# Substitutions in a minibinder against a Streptomyces carbonic anhydrase

The target is a carbonic anhydrase from Streptomyces.

Target sequence: MKSLIDNARSFAATHVAAPHNAAAFQALGAGQSPEALFITCSDSRVVPTLITGARPGELFELRTAGNVVPPYPSRNSRNSRNSHDSRDDVSRESRPMSEAATIEYAVCVLGVRDIVVCGHSHCGAVGALLRGEDLSAVPAVRDWLDHSVPPDAPLRTLVPASADVAEAVQTHVLAQVERLRAYPCVTERIDDGSLNLHAWYYEVHTGAVTAHRPSFDDRPAFGPL

Starting binder sequence: MTLRDQLPEEDRDLFDAFVRWYRKKYGKPYRGAGDVSDISEERIDRIRNNMDLYFYEFLRENR

Folding the sequences together gives this model.
């Protein structure tokens, strides 16, 4: 903690007061207008502002174990028909999700023009799912991954081939982008062209960033930016 | 003018199949199939980029 504390203690004097920065930081008091929502893993090797060169106020961030986009809470899951049996408890079991709220706030309130879903090489969460690791000792992690990546998810059909788990991560990123398109405000803004979605793959050991480039081929094609 | 009109002729049948798939899957017309004459070139480019991600999903489901 000592080095982290020392840097935090001096941050204002070393970064905010620096030439070129003081007016920019003062302007942040008036609000934010981020260009993009950046969805990535909580992995300590992934640093969105380092990868993109983004300055304060330019990225809105969502970080989860495995860069997961949860299903949008729907009226159907909350039982809108006013049933008198125990199925009314389904709507009570439907919990608010910080991830869904973060996405909706970025899109509907902040008006971001872009969403990036960025997976990464050597992802522990994707690797664990691909190898069928026993997660009984970490029930919150298990329940999160089971809710977010069901047994029939495309990445679970892949054979483990390499330590970087690249194909599984890329497949997972595309599945998360697909799920984003089901969010009501996301669908609306995609279809009118006011919002774009991007699927990225980041290599933690080389710093390389590739993006999905759709083709008439049925396989994922990630290539240079 | 539509985005379909801007496609090479050999790609138009595939685009029409995509539009039918979109309507079946999402329960609404694909807005990129409509007239884009009053939409900026930047906005049109954004619609094209989003269509490419839909095409990945479409091709996977229609193997």
């Amino acid at each position: 903690m000592k080095s982290l504390i020392d840097n935090a203690r001096s941050f204002a004097a070393t970064h905010v007061a620096a030439p070129h920065n003081a007016a920019a930081f003062q302007a942040l008091g008036a609000g934010q207008s981020p260009e993009a929502l950046f969805i990535t893993c909580s992995d300590s090797r992934v640093v969105p502002t380092l990868i993109t060169g983004a300055r304060p106020g330019e990225l809105f961030e969502l970080r989860t174990a495995g860069n997961v986009v949860p299903p949008y809470p729907s009226r159907n899951s909350r039982n809108s028909r006013n049933s008198h049996d125990s199925r009314d408890d389904v709507s009570r079991e439907s919990r608010p999700m910080s991830e869904a709220a973060t996405i909706e706030y970025a899109v509907c309130v902040l008006g971001v023009r872009d969403i990036v879903v960025c997976g990464h090489s050597h992802c522990g969460a994707v690797g664990a799912l691909l190898r069928g690791e026993d997660l009984s000792a970490v029930p919150a992690v298990r329940d999160w991954l089971d809710h977010s990546v069901p047994p029939d998810a495309p990445l679970r059909t892949l054979v483990p081939a390499s330590a970087d788990v690249a194909e599984a991560v890329q497949t997972h990123v595309l599945a998360q982008v697909e799920r984003l398109r089901a969010y009501p405000c996301v669908t609306e803004r995609i279809d009118d062209g006011s919002l774009n979605l991007h699927a990225w793959y980041y290599e933690v050991h080389t710093g390389a960033v590739t993006a999905h480039r759709p083709s008439f081929d049925d396989r994922p094609a990630f290539g240079p930016l | 003018m539509t985005l379909r009109d801007q496609l090479p002729e050999e790609d138009r049948d595939l685009f029409d199949a995509f539009v039918r798939w979109y309507r079946k899957k999402y329960g609404k017309p694909y807005r990129g199939a409509g007239d884009v004459s009053d939409i900026s070139e930047e906005r049109i480019d954004r619609i094209r980029n989003n269509m490419d991600l839909y095409f990945y999903e479409f091709l996977r489901e229609n193997r």

All structures and outcomes here are predictions from a structural model, plausible but unverified by experiment.

## The second helix and the target's Arg181 and Asn196

R48Y with E57Q is a predicted gain for binding over the start, which has no reliable placement on the target. Binder Gln57 rests against target Glu178 and hydrogen-bonds to target Arg181, while binder Tyr48 finds no lasting contact. Removing a negative charge beside Glu178 may relieve repulsion, though neither substitution is tested alone. This variant becomes the working design.

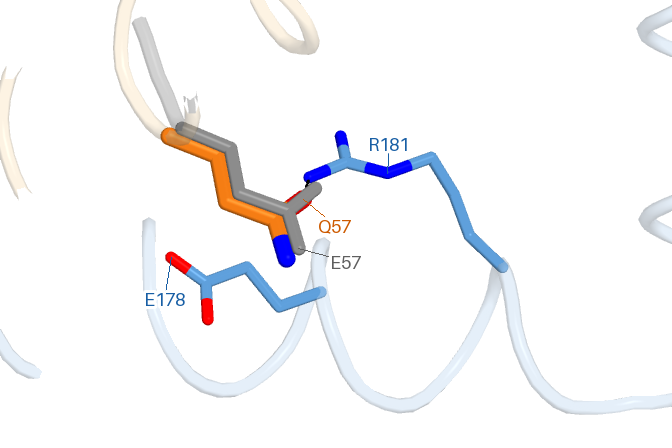
E57Q beside target Glu178 and Arg181, with the old side chain gray, the new one orange and target residues blue. Only one of the repeated predictions is pictured each time, with dashes for its possible hydrogen bonds; a bond that most other predictions lack is treated as absent in the text.

With R46L and N50D, the binder likely ranks far below the working design. Binder Arg46 forms a salt bridge with target Asp114 and hydrogen-bonds to Asn196, while binder Asn50 bonds to the target backbone at Leu195 and Leu197. Neither new side chain can donate a hydrogen bond, which may be why the variant no longer docks convincingly.

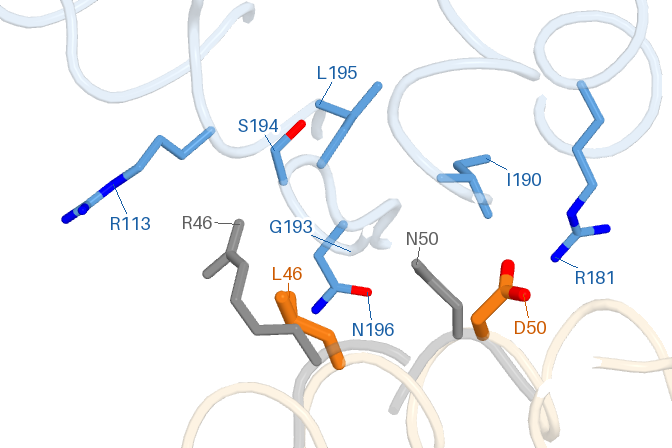
R46L and N50D near target Arg113, Gly193, Leu195 and Asn196.

The Y26W, N50F, D52Y and R60K form is predicted to grip the target far less tightly, and its placement becomes uncertain. Besides Asn50, the binder gives up Asp52, which hydrogen-bonds to target His212, and Arg60, which pairs with target Glu178. Its Tyr26 is only marginally involved. The new rings may crowd the interface, and the working design stays unchanged.

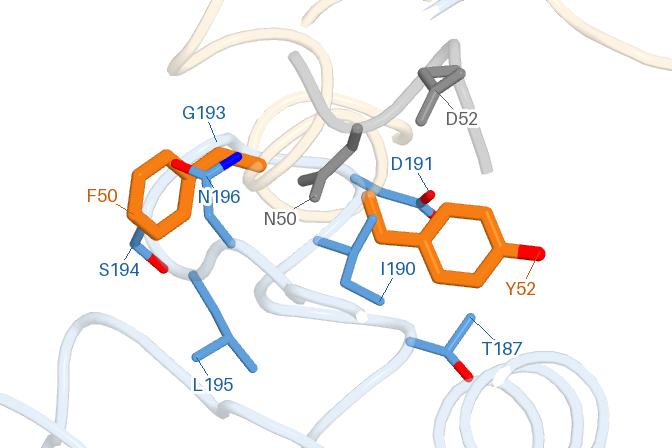
N50F and D52Y laid onto the earlier design's pose, with target Ile190, Leu195 and Asn196.

The combination Y22H, R43Q, R46N and F55M is a computed gain for binding and is carried forward. Binder His22 hydrogen-bonds to target Arg181, where tyrosine reached Asp191. Binder Gln43 and Asn46 keep the arginines' bonds to the target backbone at Asp192 and Gly193, and binder Met55 stays on target Phe216. The salt bridge to target Asp114 goes, but so does a positive charge close to target Arg113. Shorter, neutral side chains may seat the helix better, since binder Asn49 gains bonds to target Asn196 and the Leu197 backbone.

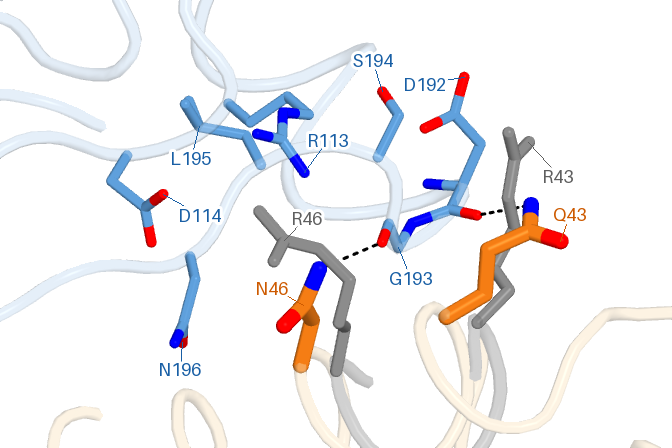
R46N and R43Q with target Arg113, Asp114, Asp192, Gly193 and Asn196.

## The target loops around Gly193 and Phe216

With N46T, Y56R and L59R, the binder likely falls far below the working design. Binder Tyr56 lies against target Leu174 and Asp218 through Pro220, and binder Leu59 against target Phe216 through Asp218. Despite the nearby aspartates, the arginine-bearing variant finds no dependable binding position. Disrupted packing could be responsible, as could losing the binder's Asn46 amide beside target Gly193.

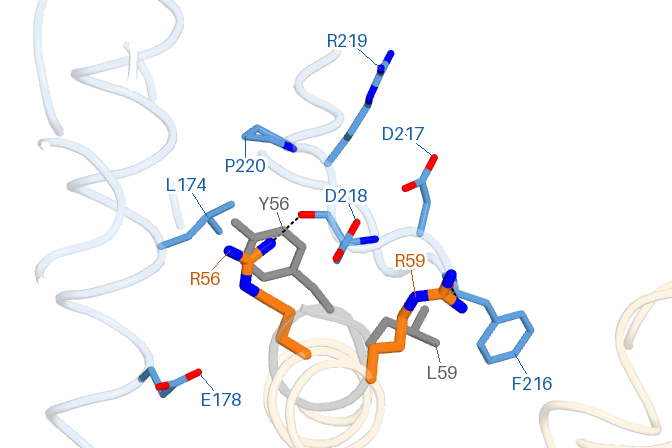
Y56R and L59R with target Leu174 and Phe216 through Pro220.

The L14F and I47T form is expected to hold the target less tightly and is dropped. Binder Phe14 meets target Phe216 as leucine does, but binder Thr47 only grazes target Ile190 and Gly193, whereas isoleucine sits against Gly193. The smaller, more polar side chain may cover this loop poorly. Binder Asn49 also loses its bond to target Asn196.

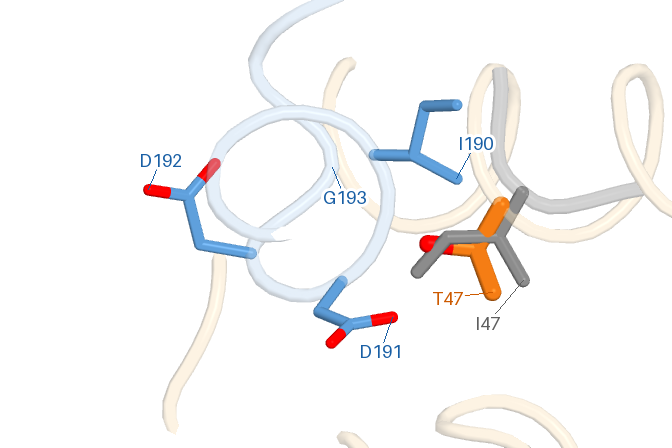
I47T beside target Ile190 through Gly193.

N46R with D52G is a predicted loss for binding. Binder Arg46 again brings positive charge close to target Arg113, now without the salt bridge to Asp114 or the bond to Gly193. Binder Gly52 gives up aspartate's hydrogen bonds to target His212 and the Ser215 backbone. Either change could account for the loss, and the pair is not kept.

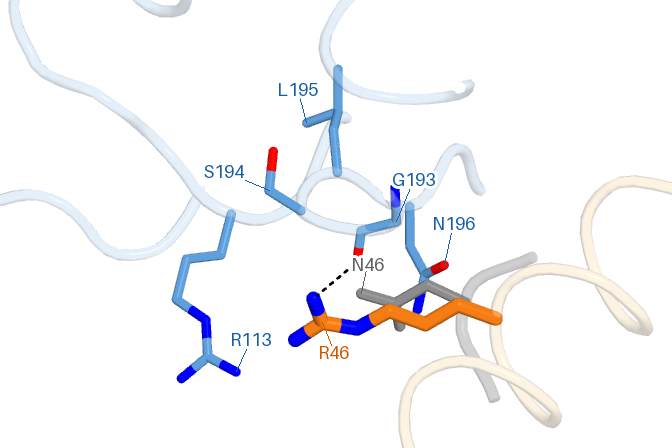
N46R near target Arg113, Gly193 and Asn196.

With D11N and D52G, the binder likely ranks above the working design, and it takes that place. Binder Asn11 stays against target Phe216. Gly52 again sheds its predecessor's bonds, but binder Asn46 gains one to target Asn196, and binder Leu53 and Tyr54 reach target Val177 and Leu197, respectively. Glycine is therefore tolerated, which points toward Arg46 as the previous variant's problem, although D11N could be masking a cost.

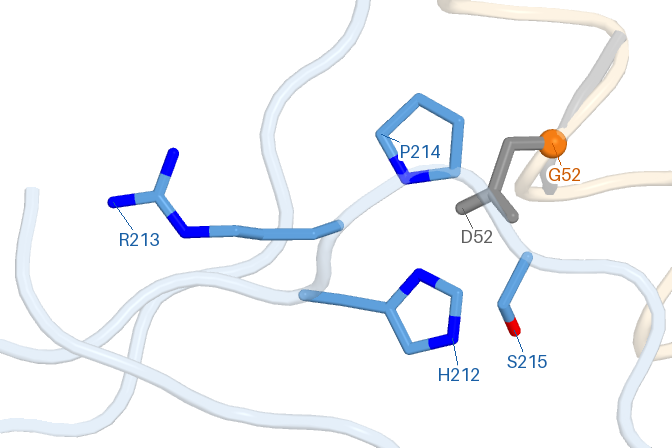
D52G beside target His212 through Ser215.

The Q43T and N50M form grips less tightly in the model and is set aside. Binder Thr43 loses glutamine's bond to the backbone of target Asp192. Binder Met50 lies against target Ile190 and Leu197 but cannot reproduce asparagine's bonds to the Leu195 and Leu197 backbone. Nonpolar contact seems a poor exchange for amides that satisfy the target's backbone groups.

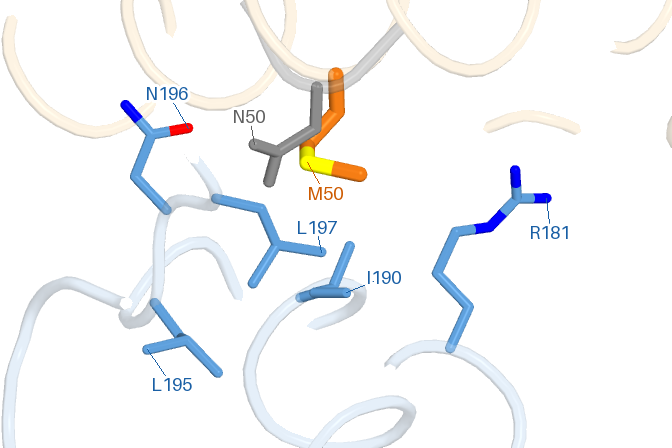
N50M with target Ile190, Leu195, Asn196 and Leu197.

The set I47Q, Y48W and L59N is a modelled loss for binding. Binder Gln47 leaves target Asp192 and Gly193, while binder Trp48 keeps tyrosine's contact with target Pro214. Binder Asn59 trades leucine's packing along target Phe216 through Asp218 for a hydrogen bond to the Asp217 backbone. Both polar replacements give up close contact, a plausible cause of the drop.

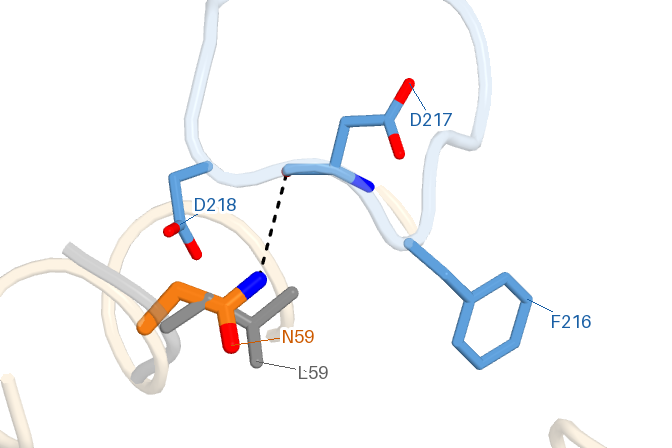
L59N beside target Phe216, Asp217 and Asp218.

With Q43R and L59V, the binder likely ranks below the working design, which stands. Binder Arg43 touches target Gly193 and Ser194 but lacks glutamine's bond to the Asp192 backbone. Binder Val59 still meets target Asp217 and Asp218 but no longer Phe216, suggesting that reach matters here as well as hydrophobicity. A salt bridge between binder Lys28 and target Asp191 also disappears.

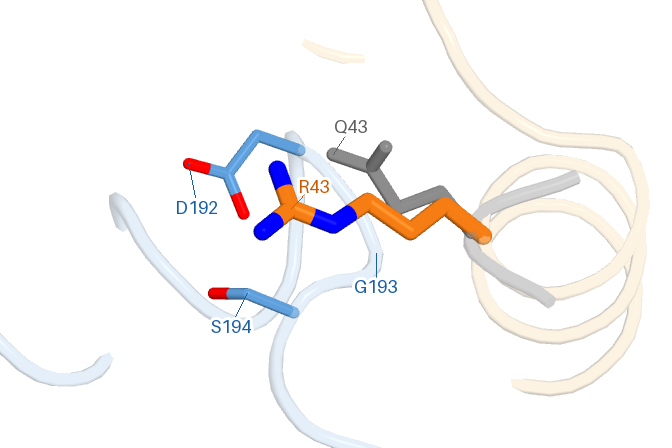
Q43R beside target Asp192, Gly193 and Ser194.

## The target surface around Leu174 and Val177, and its edges

The Q6L, R23E and L53F form is predicted to grip more tightly and becomes the working design. Binder Phe53 keeps leucine's contacts with target Val177, Leu197 and His212 and extends to Leu174, His198 and Ala199. The ring appears to fill a largely hydrophobic space between the target's helix and strands. Binder positions 6 and 23 have no persistent target contact before or after, so L53F is the likeliest contributor, though it is not isolated.

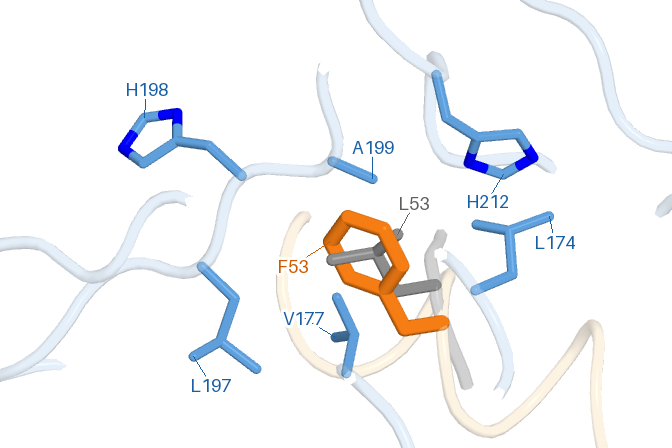
L53F among target Leu174, Val177, Leu197, His198, Ala199 and His212.

Together, N11L, N50F, F53V and Y56D are a large predicted loss for binding, leaving no credible docking arrangement. Binder position 11 borders target Phe216, but the other changes look more disruptive. Phenylalanine cannot make the bonds of binder Asn50, valine is much smaller than binder Phe53, and aspartate puts negative charge where binder Tyr56 meets target Leu174 and Asp218.

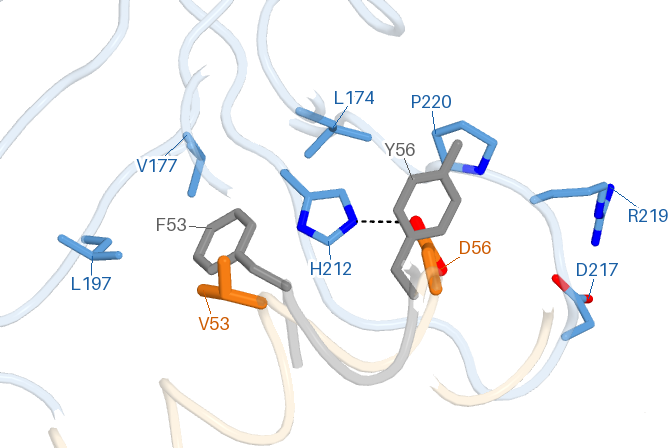
F53V and Y56D with target Leu174, Val177, Leu197 and Pro220.

With L14K, F18M, R31A and Y54L, the binder likely ranks above the working design, and all four are kept. Binder Lys14 retains contact with target Phe216 and adds a bond to its backbone. Binder Ala31 still touches target Asp191, and binder position 18 stays off the interface. Binder Leu54 loses tyrosine's bond to the target Val177 backbone and most of its packing, while binder Gln57 gains bonds to target Glu178 and Arg181. With contacts both won and lost, the cause of the gain is unclear.

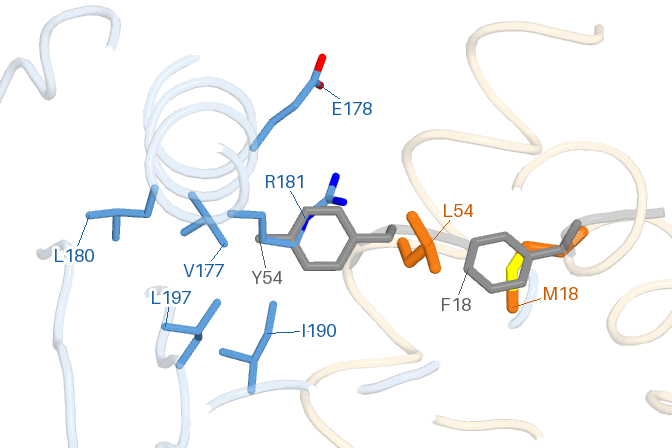
Y54L and F18M with target Val177, Glu178, Arg181 and Leu197.

The Y26K, Y56F, L59Y and R63M form is expected to grip less tightly and is not adopted. Binder Tyr59 adds a bond to the target Phe216 backbone, but target Asp218 loses both its contact with binder position 56 and its salt bridge to binder Arg63. Binder position 26 has little contact either way. Weaker engagement of Asp218 may explain the result, along with binder Asn50 losing its bonds to target Ile190 and Leu195.

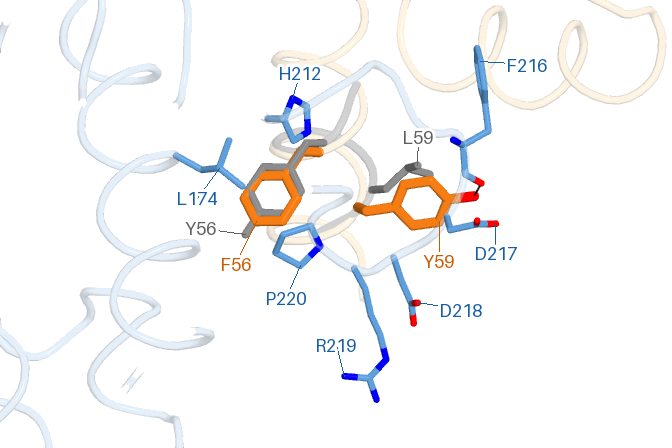
Y56F and L59Y beside target Leu174 and Phe216 through Pro220.

The combination K14Y, K28Q, I47F and M55F is a computed loss for binding. Binder Phe47 extends to target Asp191 and binder Phe55 stays on target Phe216, but binder Tyr14 loses lysine's hold on Phe216, and position 28 remains peripheral. Binder Asn46 and Asn50 lose bonds to target Asn196 and Ile190, respectively. The neighboring ring at 47 may be displacing them.

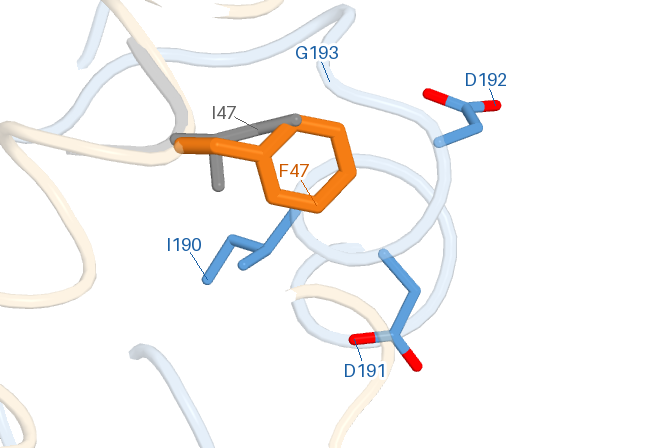
I47F beside target Ile190, Asp191, Asp192 and Gly193.

With N11L, N50F, Y56W and L59R, the binder likely ranks below the working design. Binder Leu11 stays on target Phe216, and binder Arg59 bonds to the target backbone from Ser215 to Asp217. Binder Trp56 picks up target Pro154 and Ala175 but leaves Asp218 and Arg219. Binder Phe50 fits against target Arg181, Ile190 and Leu197, so a ring can be accommodated, but the new contacts apparently do not repay the lost asparagine bonds and loop packing.

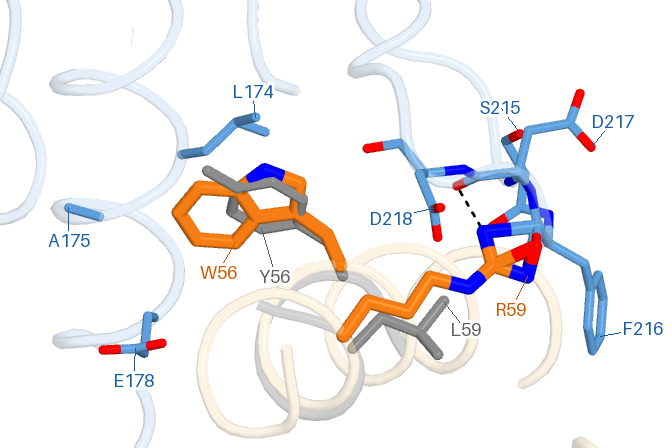
Y56W and L59R with target Leu174, Ala175 and Ser215 through Asp218.

## The whole interface

The best design is the variant that introduces L14K, F18M, R31A and Y54L. It also carries Q6L, D11N, Y22H, R23E, R43Q, R46N, R48Y, D52G, L53F, F55M and E57Q. It is predicted to bind far better than the start, with a confidently modelled interface.

Final binder sequence: MTLRDLLPEENRDKFDAMVRWHEKKYGKPYAGAGDVSDISEEQIDNIYNNMGFLMYQFLRENR

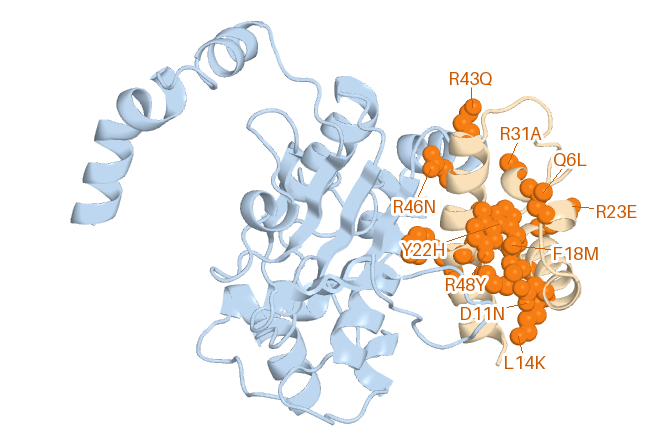
The final complex, with the target pale blue, the binder pale orange and side chains that differ from the start as orange spheres.

The predictions favor an interface carried mainly by the binder's second helix, although each preference is inferred from substitutions made in groups. Toward one end, they favor neutral amides: binder Gln43, Asn46, Asn49 and Asn50 hydrogen-bond along target Ile190 to Leu197, largely to its backbone, with binder Ile47 covering Asp192 and Gly193. In the middle, they favor an aromatic ring at binder position 53 against target Leu174, Val177 and Leu197, and binder Gln57 and Arg60 facing target Glu178. Toward the other end, binder Tyr56, Leu59 and Arg63 engage the target loop around Asp218, while binder Asn11, Lys14 and Met55 gather around target Phe216.

The predictions disfavor replacing binder Asn50, Tyr56, Leu59 or Ile47, since every variant that does so ranks lower. They also suggest avoiding like charges beside target Arg113 or at binder position 57, shrinking binder Phe53, and adding bulk at the expense of hydrogen bonds to the target's backbone.